# Fitting a minibinder to a GntR-type protein

The target is an HTH gntR-type domain-containing protein from Streptosporangiales, possibly just one domain: MDLSSNNGTPDKAGTSATRYSQAYEGLRSLLLSGSIEPNTRLTEADLTQKFNVSRGTMRSVLVRLVQEGYVTSEVNRGVRTRSFSAEEAADILEARETLESALAGKAAERATEEDIREMRRTLEAMEDAQARGDQAEYSRGNRRFHQQVKEAAHQMTPARAYDGLLYPLVMRQ

The starting design is an 82-residue minibinder: SRFERVLIALAALFFRFARRLAGGSRPEFPKELVKVLRKQSPEVQRLFFLIMRGSSGDFSNYGISDEEFRRFLDSVEEALER

The site is largely helical. The binder's helix 1 runs along the target's E94, E97, S101 and A108, while its helix 3 meets the target's L123, M126, Y138 and F145. Every structure and every effect on binding here is computed by structure prediction, not measured. Each candidate edits the running best, initially the starting design. Edited residues are always the binder's, and the residues they touch are the target's.

## Helix 3 and the surface around target Y138

Q: Can the F15→Y, L50→F, I51→L candidate out-bind the running best? F15 rests against E100 and H146, and I51 against L123 and F145. L50 touches L123, M126, E127 and Y138, and hydrogen-bonds to Y138 through backbone.

A: No, it is predicted to fall short. No reliable pose emerges, so contacts cannot explain the loss.

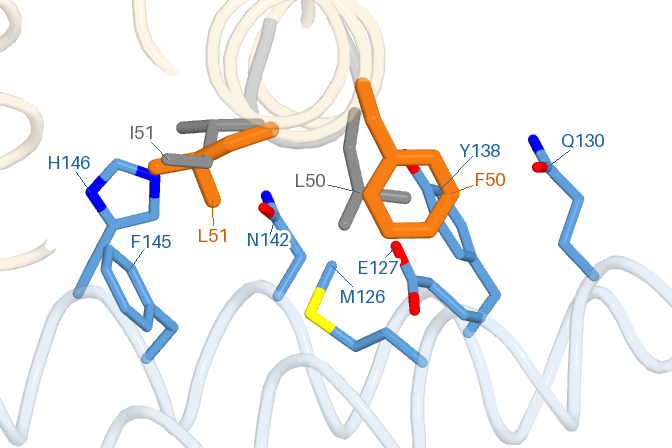
L50→F and I51→L near target M126, Y138 and F145, with old side chains gray, new ones orange and target residues blue. Each close-up shows one of several predicted models, with close polar atoms joined by dashes; the discussion ignores those that don't recur across predictions.

Q: Do F15→Y, L50→F and D58→E make the binder bind better? F15 and L50 sit as before, and loop residue D58 grazes N142.

A: No, predicted binding stays about the same. In a shifted pose, F50 reaches Q130 but leaves L123, E58 meets H146, and Y15 has no lasting partner. Binder Y62 gains a hydrogen bond to E100 while helix 1 loses packing, so gains may offset losses.

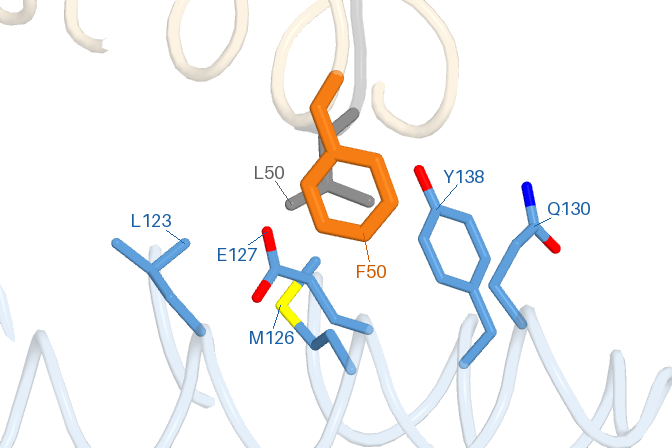
L50→F beside target L123, M126, E127, Q130 and Y138.

Q: L50→K and S60→K: gain, loss or wash? L50 lies against M126 and Y138, while S60 has no regular partner.

A: A large predicted loss, without a dependable pose. Lysine may put a charge among mostly nonpolar neighbors, though neither edit is tested alone.

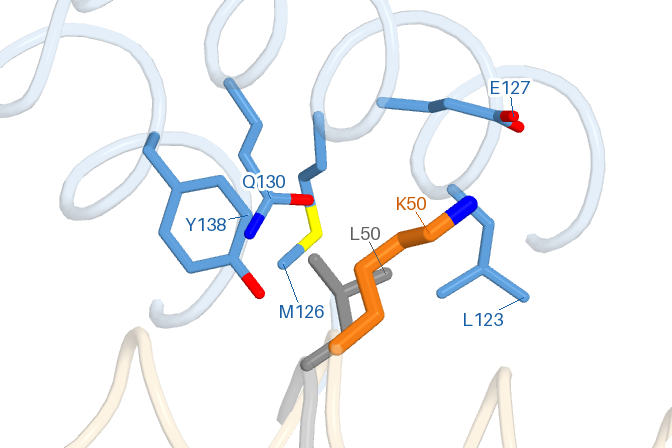
L50→K with target L123, M126, E127 and Y138.

Q: How do E4→Q and L50→V alter the interaction? E4 touches I116 and forms a salt bridge with R120, and L50 holds its usual patch.

A: The predicted interaction is greatly diminished, and the pose is uncertain. Glutamine lacks the charge for a salt bridge and valine has less reach than leucine, so either could contribute.

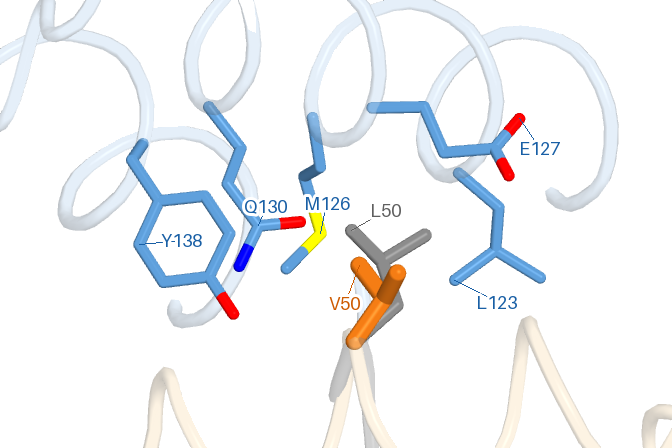
L50→V near target L123, M126 and Y138.

## The ends of helix 1 and the face of helix 3

Q: Can the G23→E, S56→V candidate out-bind the running best? Neither old residue touches the target consistently.

A: Yes, it is predicted to, and it becomes the running best with both edits. E23 lies against A90, while V56 has no stable contact. Binder F15 gains R96, and binder A18 and R19 gain L93. Glutamate favors a helix more than glycine does, which may help seat this end of helix 1, but the edits share the credit.

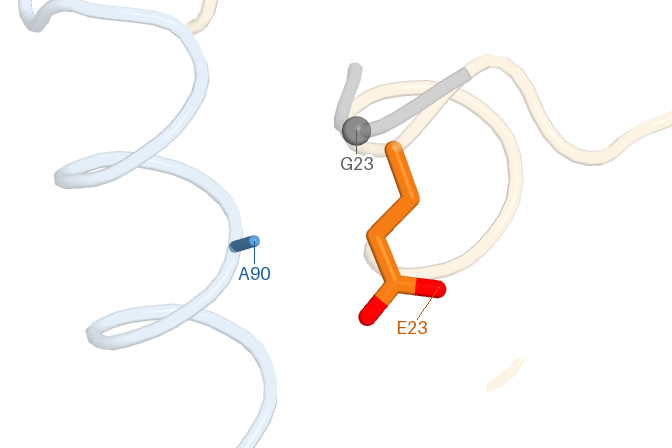
G23→E beside target A90, with the old binder overlaid on the new pose.

Q: Do F3→D and A22→I improve binding? F3 leans on R120, and A22 brushes A86, A89, A90 and L93.

A: No, it is predicted to bind worse. Neither new residue keeps a contact, and the pose moves. Despite gains elsewhere, binder F15 loses R96 and E97, and binder A18 loses L93. Isoleucine may be too bulky here, or the aromatic ring at position 3 may be missed.

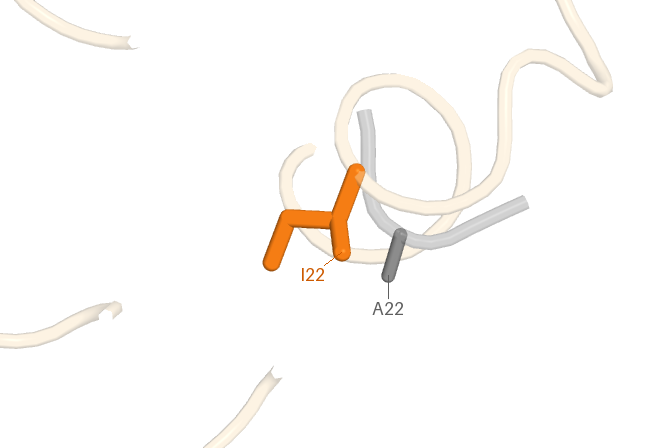
A22→I, with the old binder overlaid on the new pose and no target residue near enough to draw.

Q: Are F14→V and I51→V a gain, a loss or a wash? F14 has no lasting target contact, and I51 sits against L123 and F145.

A: A predicted wash, so neither edit is kept. V14 remains unengaged, V51 keeps F145 and trades L123 for H146, and binder E23 loses A90. Valine, nonpolar and branched like isoleucine, seems an adequate stand-in.

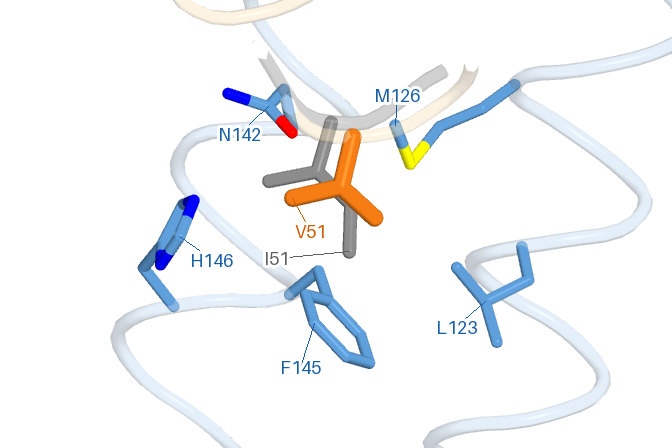
I51→V among target L123, F145 and H146.

Q: What do E4→R and L50→A do to the interaction? In this running best, E4 has no firm partner, and L50 touches M126, E127 and Y138.

A: It is predicted to be much diminished, with no trustworthy pose. Alanine removes most of leucine's packing surface, and arginine could repel the target's R120.

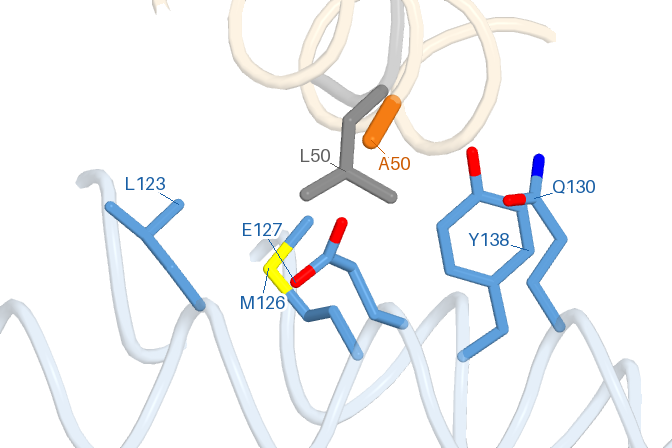
L50→A near target M126, E127 and Y138, with the candidate overlaid on the earlier design's pose.

## The loop and the two contact helices

Q: Can S55→G, F59→L and S60→R together beat the running best? S55 hydrogen-bonds to N142, F59 rests on L93, and S60 skims E37 and P38.

A: Yes, by a large predicted margin, and all these edits carry into the new running best. R60 lies along E37 and P38 and forms a salt bridge with E37, while binder I8 gains M119. G55 only grazes N142, L59 has no consistent contact, and some contacts elsewhere lapse. Arginine's reach and charge plausibly suit this acidic spot, though no candidate isolates it.

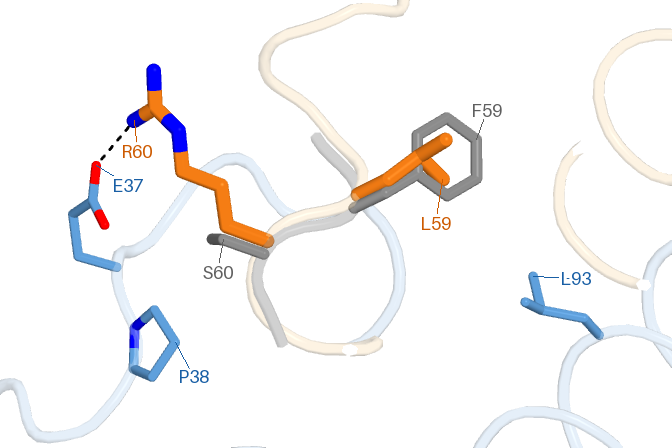
S60→R and F59→L with target E37, P38 and L93.

Q: Does the binder bind better with A12→E, L50→F and I51→N? A12 touches S101, L50 meets M126, E127 and Y138, and I51 meets L123 and F145.

A: No, predicted binding is far worse. Yet E12 adds A104, F50 adds Q130, and N51 hydrogen-bonds to N142 and H146 while leaving L123. Burying polar groups may cost more than these contacts repay.

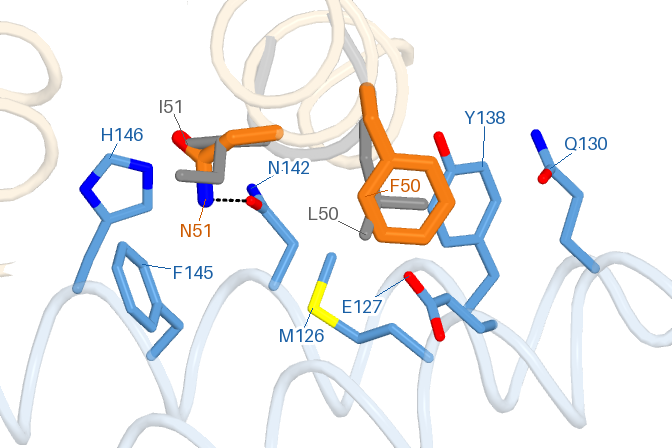
L50→F and I51→N near target Y138, N142, F145 and H146.

Q: Gain, loss or wash for F15→Y, R16→A and F17→R? F15 lies across R96, E97 and E100, R16 forms a salt bridge with E97, and F17 has no regular target partner.

A: A large predicted loss. The pose shifts, Y15 touches E100 and H146, A16 just brushes E97 and S101, and R17 finds no partner. Binder A12, A18 and R60 also lose contacts. The missing salt bridge is a plausible cause, especially as Y15 appeared in an earlier tie.

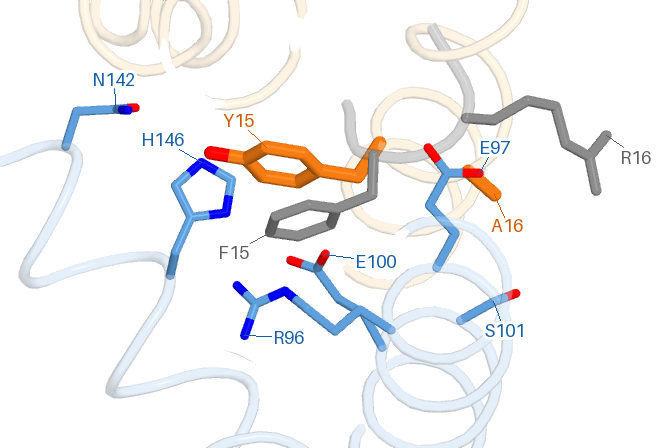
F15→Y and R16→A beside target R96, E97, E100 and H146.

## Along helices 1 and 3

Q: How does the interaction respond to E4→Q, F15→L and R53→I? E4 again touches I116 and pairs with R120, F15 covers R96, E97 and E100, and R53 grazes Y138.

A: It is greatly diminished in the prediction, and no convincing pose forms. Losing E4's charge or F15's broad ring could matter, but the effects cannot be separated.

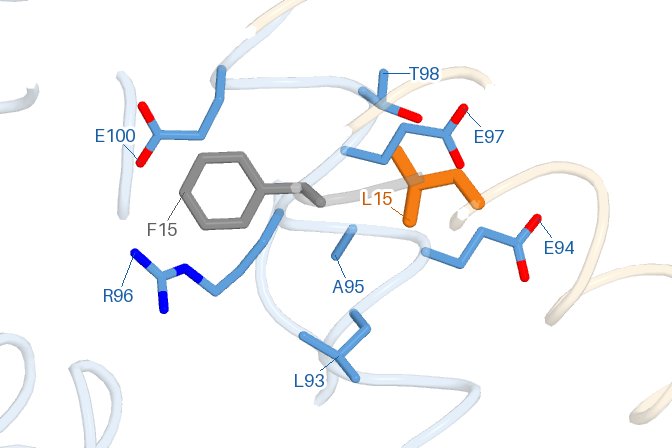
F15→L near target R96, E97 and E100, with the candidate overlaid on the earlier design's pose.

Q: Can the R5→K, I51→T, D58→A candidate out-bind the running best? R5 touches A108 and hydrogen-bonds to the backbone of A108 and E109. I51 meets L123 and F145, and D58 forms a salt bridge with R143.

A: No, it is expected to fall short. K5 has no lasting contact, T51 keeps only F145, and A58 merely brushes S33. Binder E4's salt bridge and binder I8's contact with V149 also go. The lost polar anchors may add up.

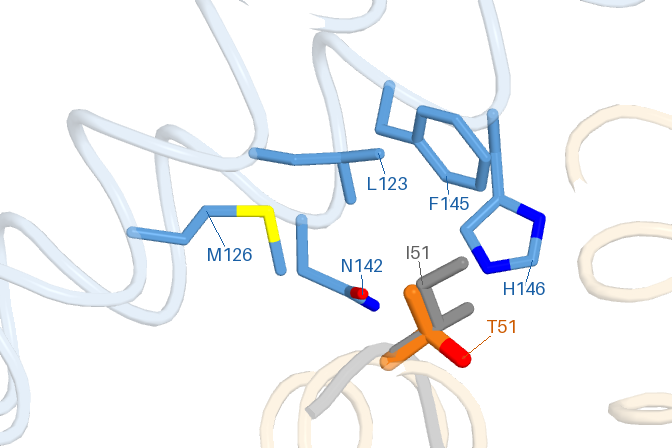
I51→T among target L123, F145 and H146.

Q: Do A12→E and I51→N make binding better? A12 rests on S101, and I51 on L123 and F145.

A: No, it is predicted to bind far worse, so this pair is costly even without L50→F. E12 skims E97 and S101, and N51 keeps F145 and hydrogen-bonds to H146. Binder E4 loses R120, and binder R5 loses A108. Glutamate may crowd an acidic surface, and asparagine may suit a nonpolar patch poorly.

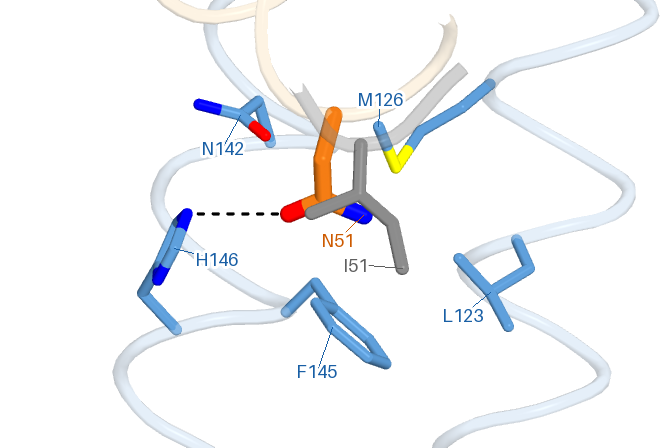
I51→N with target L123, F145 and H146.

Q: F17→R with L50→F: gain, loss or wash? F17 makes no consistent target contact, and L50 touches M126, E127 and Y138.

A: A large predicted loss. F50 adds Q130 and R17 grazes E97, but the pose moves. Binder F15 loses R96, binder R16 loses its salt bridge, and binder A18 loses L93. Since F50 appeared in a tie and both R17 candidates fare badly, F17 may support the binder's own fold.

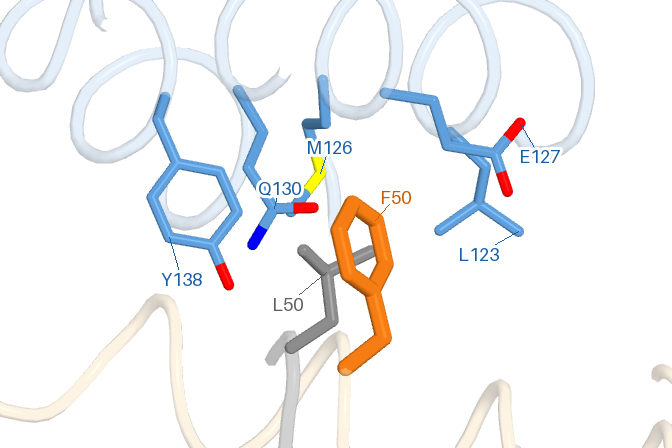
L50→F beside target M126, E127, Q130 and Y138.

## What this target wants

The overall best carries G23→E, S55→G, S56→V, F59→L and S60→R. It is predicted to bind far better than the start, with a confidently modelled interface: SRFERVLIALAALFFRFARRLAEGSRPEFPKELVKVLRKQSPEVQRLFFLIMRGGVGDLRNYGISDEEFRRFLDSVEEALER

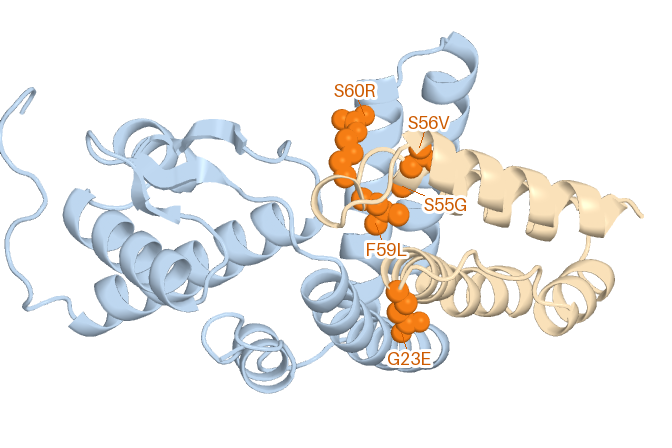
The final complex, with the target pale blue, the binder pale orange and side chains that differ from the start as orange spheres.

On helix 1, the predictions favor nonpolar I8 against the target's A104, A107 and M119, small residues at 12 and 22, and phenylalanine at 15. Charged side chains flank this packing: E4 pairs with the target's R120, R16 and R19 pair with its E97, and R5 reaches its backbone.

On helix 3, they favor leucine at 50 against the target's M126 and Y138, and isoleucine or valine at 51 against its F145. In the loop, they favor acidic D58 opposite the target's R143 and basic R60 opposite its E37, with N61 and Y62 hydrogen-bonding to target backbone and packing against its F84.

Because edits came in groups, the cautions are provisional. The predictions argue against shrinking or charging position 50, making 51 polar, enlarging 12 or 22, putting arginine at 17, and stripping out salt bridges.